Target, a DinB-like domain-containing protein from Chloroflexota: MPRLPDDVVPVFERFVRGPSVVREAVNGVGPAAISRPGKGGWSIRDVLVHLSDAELVRATRFRLILAEDEPAIFGFEEDRWKRKLQYLWRSPEAALALFDALRFTSAELLRQFDAKAWDRAGIHESEGPLSVRELLVRGADHAELHADQIRELRRQLEPPPG

Starting nanobody binder, numbered sequentially along the chain: QWQLVESGGGLVQAGGSLRLSCTASGRDIEDFNVGWYRQTAGNEREWVAYIFSDDNAFYADSVKGRFTISRDNAKNTVYLQMNSLKPEDTAVYYCAAKDIWRYWNSRGLRPISWGQGTPVTVSS

This is the structural model for those sequences.
Amino acid sequence: MPRLPDDVVPVFERFVRGPSVVREAVNGVGPAAISRPGKGGWSIRDVLVHLSDAELVRATRFRLILAEDEPAIFGFEEDRWKRKLQYLWRSPEAALALFDALRFTSAELLRQFDAKAWDRAGIHESEGPLSVRELLVRGADHAELHADQIRELRRQLEPPPG
Amino acid sequence: QWQLVESGGGLVQAGGSLRLSCTASGRDIEDFNVGWYRQTAGNEREWVAYIFSDDNAFYADSVKGRFTISRDNAKNTVYLQMNSLKPEDTAVYYCAAKDIWRYWNSRGLRPISWGQGTPVTVSS
């Protein structure tokens, strides 16, 4: 039976917990607060939709790198996607559901591979190779970073006392 | 103090060889993925070669078969052996080390350490 490399286990556990970390961060946010932009111009809705879109890209990259030999990897610009992909009109609930499903199915997939698969990489023409291992680390950090962003936005948007 | 220092650059005739070194101090190079990048005037840095902490190595198409990246953890050094050099290989060569267990540092920036660069000139 394949098993995760020992050095991957701690970050894999962080990756798997990403959905609960995000949902805990957003729990209790009301409809008015979820759409209000913070100081940086992003709302909680924007962050949630970005999480799902970025995870769609990540989930696709995992599959390409595991199934293809050194596939081409293309980046995306976050602010451009926010503007062009209509984040203002997107459902936070659908975004959360998609993020959960992508993260769960990616984790399920990754458990099926032995140690040598974790060193497979795709190639970004300007930045170089991106391995499965690096994708995992990015995923774990990304969810935690954006959960922190959501908590900060909530603090900025809390009503004044009295 | 953590540092990366490149060495081994210089002037060489086309068809010649050079070996670049990237030596770390303050941290163990084995804890990083290390890449070589190059930059010509007026252009962005471009990836050349990359070695993962497990010694798996990758190369840009323009250098495959001519350049070899390797790691010597005992010397805390990553090498770039450059053979069959061409005038278009003329550039400043930089090494960069990327942490294997964090993509973002506590300040929200990528934890990439860069050397100062070593110039390589390939004459015809």

Every structure and binding outcome here comes from a computed prediction, and none is measured.

## Design 1: Phe52His

The Phe52His variant's affinity for the target is estimated to be lower than that of the starting baseline. In the binder's CDR2, Phe52 rests against target Pro129, Ser131 and Glu134. The smaller, more polar histidine may cover this patch less well, but the variant cannot be placed reliably, so its contacts are unknown.

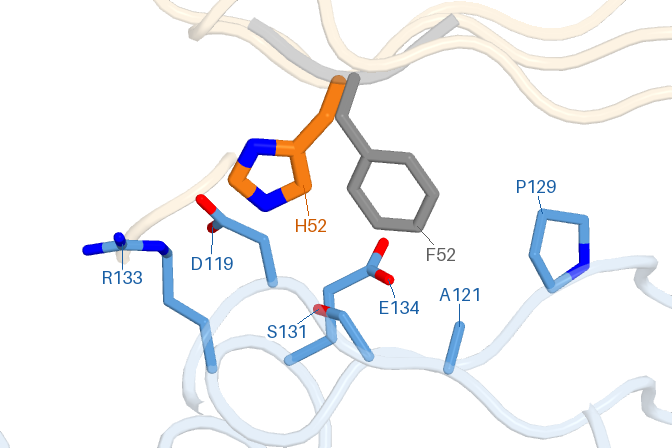
Phe52His near target Ala121, Pro129, Ser131 and Glu134, with the old side chain in gray, the new one in orange and target residues in blue. These views use one predicted model apiece and draw its polar contacts as dashes; the text goes by what most predictions agree on, which may be fewer bonds.

## Design 2: Asp54Ser

Against the baseline, the Asp54Ser variant is predicted to bind more tightly. Asp54 in CDR2 holds a negative charge near target Asp119, whereas the neutral serine hydrogen bonds to that residue. Trading repulsion for a hydrogen bond probably explains the gain, which comes despite binder Asn33, Tyr50 and Phe52 losing their contacts with target Glu134. This design becomes the baseline.

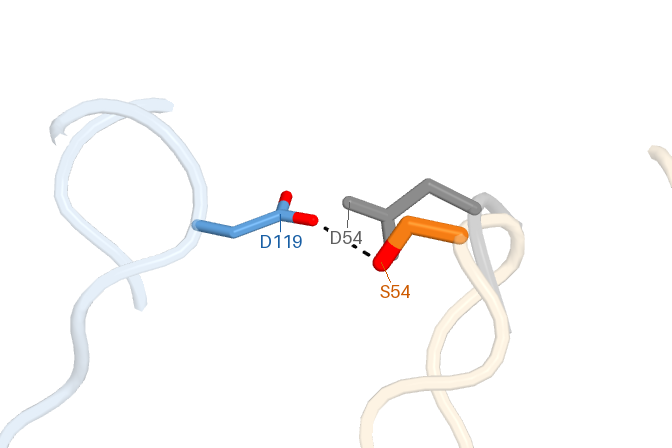
Asp54Ser beside target Asp119.

## Design 3: Phe52His

Phe52His, now on the Ser54 background, weakens predicted binding. The phenylalanine lies against target Ala121, Pro129 and Ser131, while histidine only grazes target Asp119, Ser131 and Glu134. Binder Asn33 and Tyr50 recover their hydrogen bonds to target Glu134, but these apparently do not make up for the lost nonpolar contact. Phe52 stays.

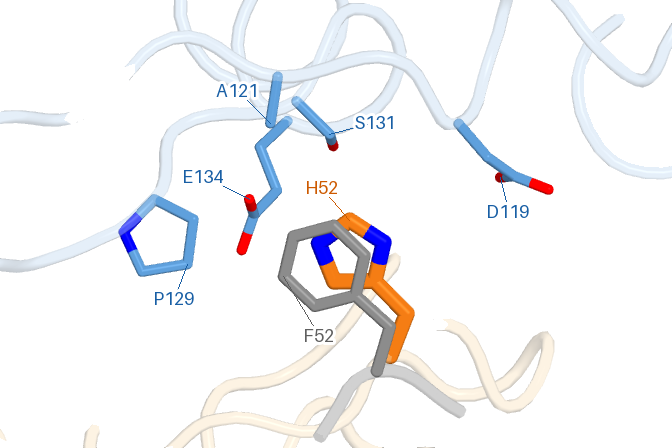
Phe52His with target Asp119, Ala121, Pro129, Ser131 and Glu134.

## Design 4: Ser54Trp

With Ser54Trp, the binder is expected to hold the target more loosely. Tryptophan spreads across target Asp119, Ser131 and Arg133 but gives up the serine's hydrogen bond to Asp119. On such a polar patch, a small hydrogen bond donor seems to be worth more than a broad ring, and Ser54 is kept.

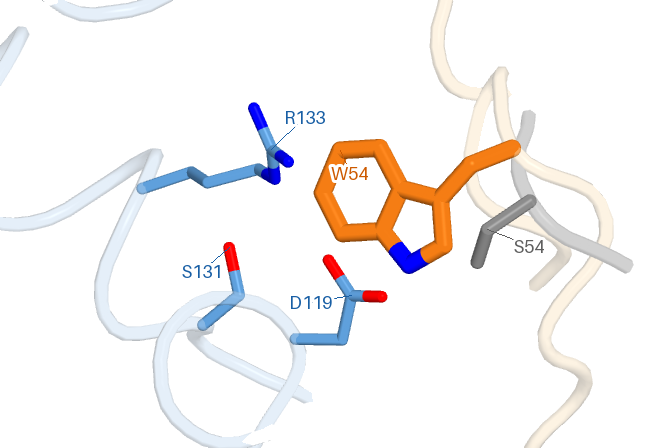
Ser54Trp with target Asp119, Ser131 and Arg133.

## Design 5: Phe52His/Asn56Tyr/Tyr103Asn

If Phe52His/Asn56Tyr/Tyr103Asn is introduced, the baseline remains by far the better predicted binder. In the baseline, Phe52 covers the patch around target Pro129, Asn56 in CDR2 brushes target Asp119, and Tyr103 in CDR3 leans on target Arg138. The variant has no dependable modelled placement. Phe52His is unfavorable alone, but the larger loss cannot be divided among the mutations, and all are dropped.

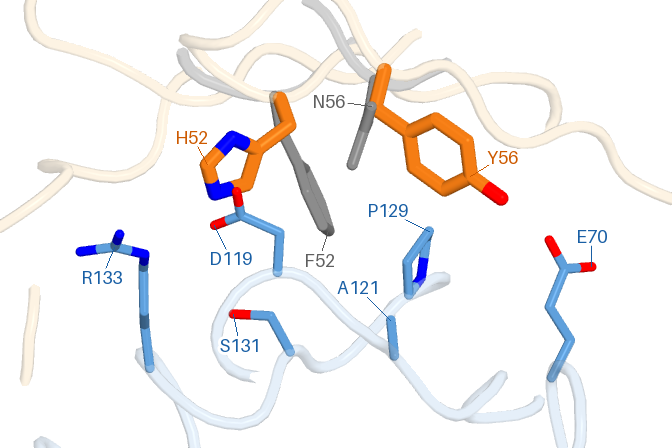
Phe52His and Asn56Tyr near target Asp119, Ala121, Pro129 and Ser131.

## Design 6: Tyr103Asp

The prediction for Tyr103Asp is impaired binding. The tyrosine's contact with target Arg138 disappears, and aspartate finds no lasting partner, despite carrying the opposite charge to that arginine. It may be too short, or poorly suited to the neighborhood of target Asp141. Binder Ile100 and Trp101 gain contacts with target Arg133, but these do not rescue the design.

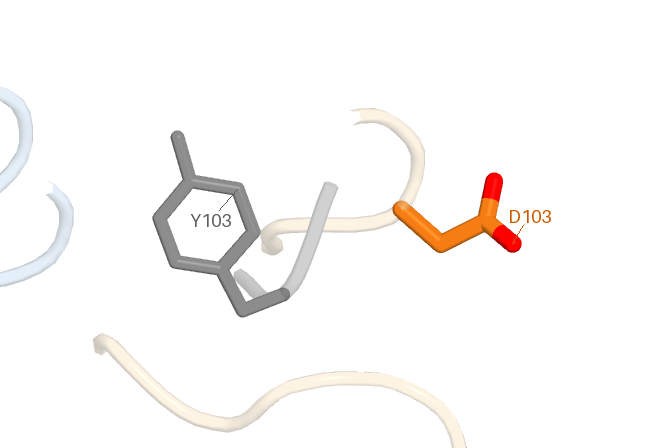
Tyr103Asp, with the old binder superimposed on the new pose.

## Design 7: Tyr50Asp/Phe58Tyr/Leu109Gly

The estimated affinity of the Tyr50Asp/Phe58Tyr/Leu109Gly variant is far below that of the baseline. In CDR2, Tyr50 and Phe58 both meet target Pro129, and Phe58 also reaches target Glu70 and Ala121. Leu109 in CDR3 has no consistent contact. Replacing a ring with a charge beside the proline is a plausible cause, but the variant's pose is uncertain and no mutation is isolated. None is retained.

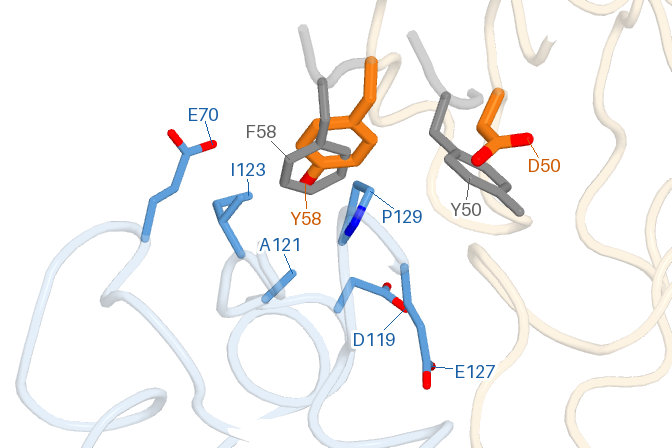
Tyr50Asp and Phe58Tyr near target Glu70, Ala121, Ile123 and Pro129.

## Design 8: Ser54Leu

Compared with the baseline, the Ser54Leu variant is modelled as the weaker binder. Leucine's side chain cannot hydrogen bond to target Asp119 and makes no stable contact in exchange. Aspartate, tryptophan and leucine all lack this bond and all fare worse than serine, which suggests that the bond is what matters here. Ser54 remains.

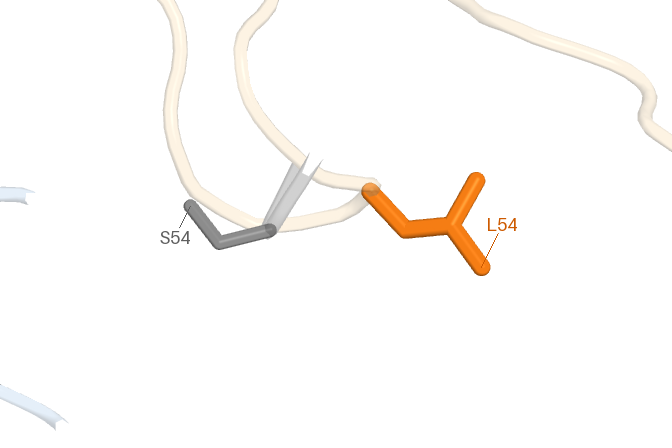
Ser54Leu, with the old binder overlaid on the new pose.

## Design 9: Arg102Lys

Arg102Lys reduces computed binding to the target. Arg102 in CDR3 makes only glancing contact with target Val137, and lysine is similarly marginal against target Val137 and Asp141. The charge is preserved and binder Trp101 gains a contact with target Val8, so the contacts do not explain the loss. Arg102 is kept.

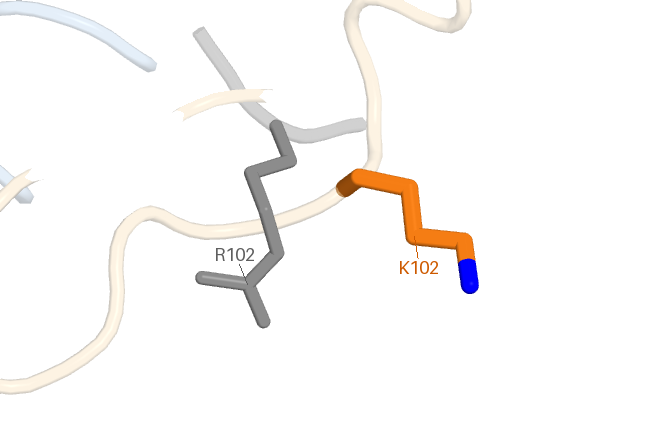
Arg102Lys on the binder.

## Design 10: Asn33Tyr

With Asn33Tyr, the binder is predicted to hold the target far more tightly. Asn33 in CDR1 has no persistent contact in the baseline. The longer tyrosine hydrogen bonds to target Ser131 and lies against both Ser131 and Glu134.

In CDR3, Ile100 also gains contacts with target Arg133 and Glu134, and Trp101 with target Arg133, while Trp104 leaves target His142. Tyrosine appears to bridge a gap and may help seat the neighboring loop. This design becomes the baseline.

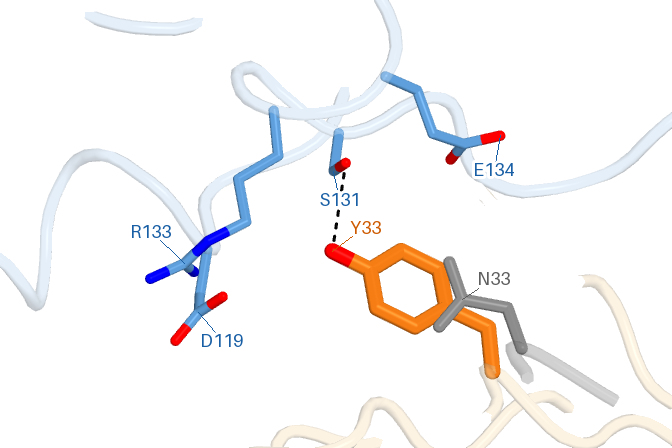
Asn33Tyr with target Asp119, Ser131, Arg133 and Glu134.

## Design 11: Phe32Tyr

Introducing Phe32Tyr leaves the baseline as much the better predicted binder. Phe32 in CDR1 does not consistently touch the target, and the variant yields no trustworthy pose, so contacts offer no explanation. The added hydroxyl might disturb the loop that presents binder Tyr33, though this is conjecture. Phe32 stays.

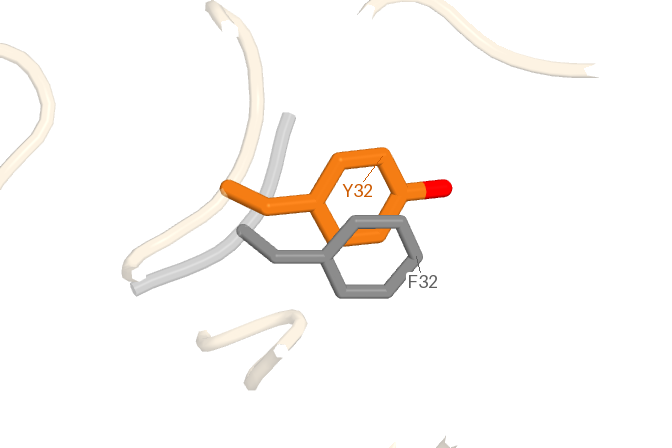
Phe32Tyr on the binder.

## Design 12: Tyr103Arg/Trp104Pro/Pro111Arg

The computed result for Tyr103Arg/Trp104Pro/Pro111Arg, all in CDR3, is improved binding. Beforehand, Tyr103 rests on target Asp141, while Trp104 contacts target Arg138 and hydrogen bonds through its backbone to Asp141. Afterwards, Arg103 sits near the like charge of target Arg14, Pro104 only skims target Asp141, and position 111 still has no regular partner.

These local changes do not explain the gain, which may arise elsewhere. Binder Arg110 forms a salt bridge with target Asp141, binder Trp101 reaches target Val11, and binder Asn56 hydrogen bonds to the backbone of target Asp119. No single mutation can be credited, and all three enter the baseline.

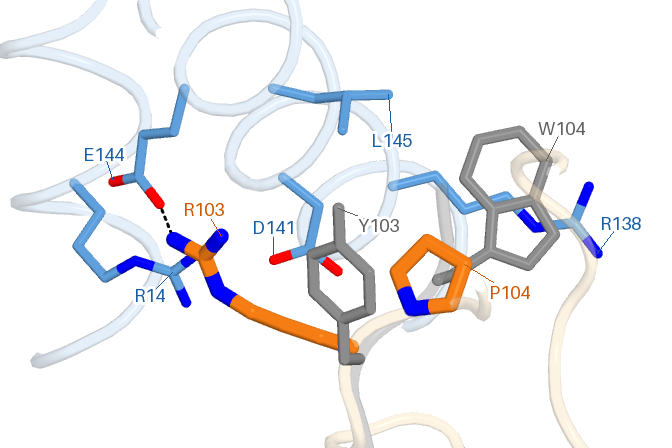
Tyr103Arg and Trp104Pro near target Arg14, Arg138, Asp141 and Leu145.

## Design 13: Asn56Lys

The Asn56Lys variant's affinity is estimated to be close to that of the baseline. Lysine replaces the hydrogen bond to the backbone of target Asp119 with simple contact and forms no salt bridge there. Elsewhere, binder Arg110 loses its salt bridge to target Asp141 as binder Arg103 comes against that residue. Gains and losses seem to cancel, and Asn56 is retained.

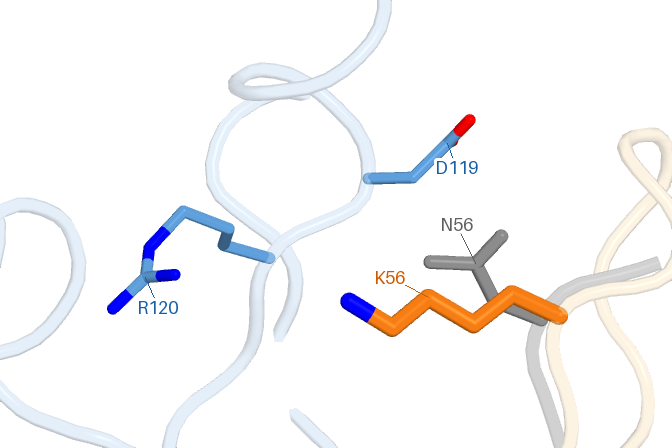
Asn56Lys beside target Asp119 and Arg120.

## Design 14: Arg110Ser

The Arg110Ser variant and the baseline are predicted to bind about equally. Arg110 pairs with target Asp141 but also lies near the positive target Arg138. Serine removes both the attraction and the repulsion and instead hydrogen bonds to target Glu134 and Arg138, apparently an even trade. The baseline keeps Arg110.

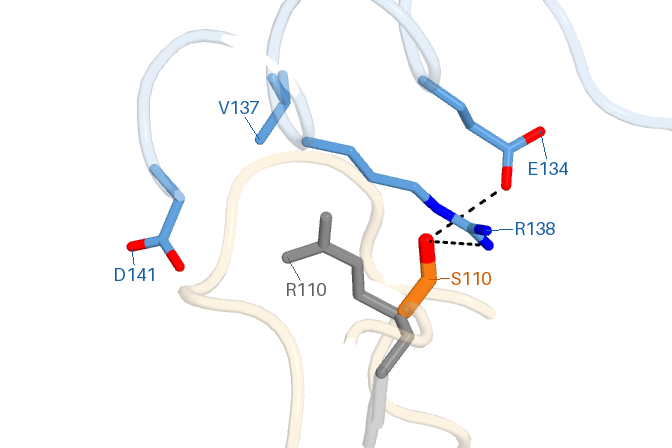
Arg110Ser with target Glu134, Val137, Arg138 and Asp141.

## Design 15: Tyr33Phe

Tyr33Phe greatly weakens modelled binding. Removing the hydroxyl eliminates the hydrogen bond to target Ser131, and the remaining ring makes only faint contact with target Ser131 and Arg133. The benefit of Tyr33 therefore seems to depend on its hydroxyl, which may also hold the ring in place. Tyr33 is kept.

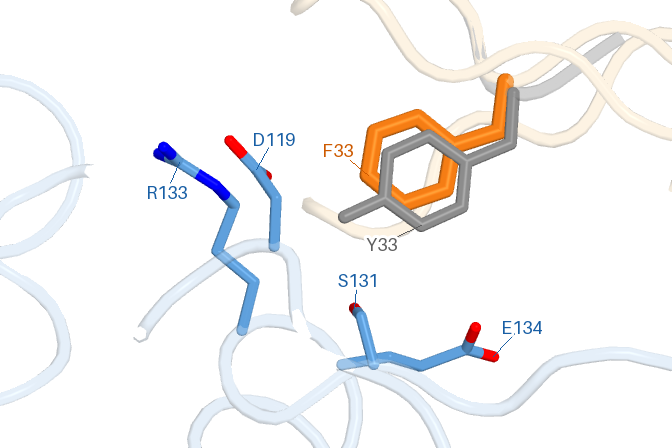
Tyr33Phe with target Asp119, Ser131, Arg133 and Glu134.

## Design 16: Lys98His

With Lys98His, the binder is expected to engage the target more loosely. Lys98 in CDR3 forms a salt bridge with target Glu134, although it lies near target Arg138. The shorter, mostly neutral histidine touches Glu134 without that pairing. Salt bridges from binder Lys64 to target Glu70 and from binder Arg110 to target Asp141 also vanish, and a new one from binder Arg103 to Asp141 apparently does not compensate. Lys98 stays.

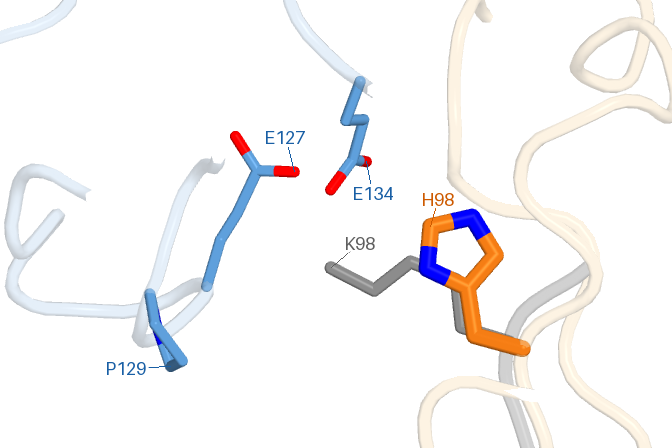
Lys98His with target Glu127, Pro129 and Glu134.

## Design 17: Trp101Tyr

If Trp101Tyr is made, the variant is predicted to roughly match the baseline. Both CDR3 side chains lie against target Asp7, Val11, Arg133 and Val137, and tyrosine adds a hydrogen bond to Asp7 with no clear benefit. Either ring seems sufficient to cover this helical surface. Trp101 is retained.

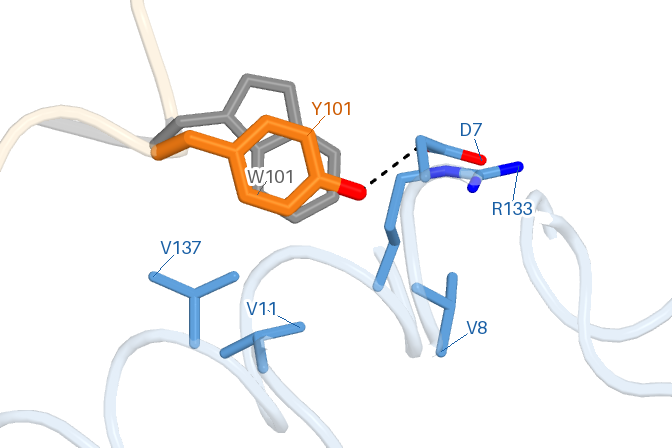
Trp101Tyr with target Asp7, Val8, Val11, Arg133 and Val137.

## Final design

The best overall is design 12, which carries Asn33Tyr/Asp54Ser/Tyr103Arg/Trp104Pro/Pro111Arg. It is predicted to bind far better than the starting nanobody, and its interface is modelled with confidence.

Final sequence: QWQLVESGGGLVQAGGSLRLSCTASGRDIEDFYVGWYRQTAGNEREWVAYIFSSDNAFYADSVKGRFTISRDNAKNTVYLQMNSLKPEDTAVYYCAAKDIWRRPNSRGLRRISWGQGTPVTVSS

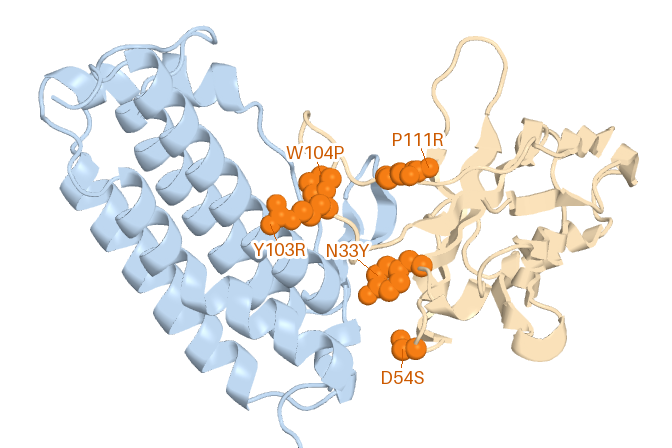
The whole final complex, with the target in pale blue, the binder in pale orange and side chains that differ from the start as orange spheres.

## What the target wants from a binder

The predictions favor aromatic cover over the target's strands around Pro129, supplied by binder Trp47, Tyr50, Phe52 and Phe58. Beside this patch, they favor well-placed hydroxyls: tyrosine at binder position 33 for target Ser131, and a small, neutral serine at 54 for target Asp119. Along the target's helices, they favor lysine at binder position 98 to pair with target Glu134, with binder Ile100 and either tryptophan or tyrosine at 101 covering the surface around target Arg133. Binder Arg103, Pro104 and Arg111 are supported only as a set, while position 56 tolerates lysine and 110 tolerates serine.

In the binder, the predictions disfavor an acidic or bulky hydrophobic residue at 54, histidine at 52 or 98, and aspartate at 103. Conservative mutations also call for care: Arg102Lys lowers predicted binding, and removing a hydroxyl at 33 or adding one at 32 lowers it sharply.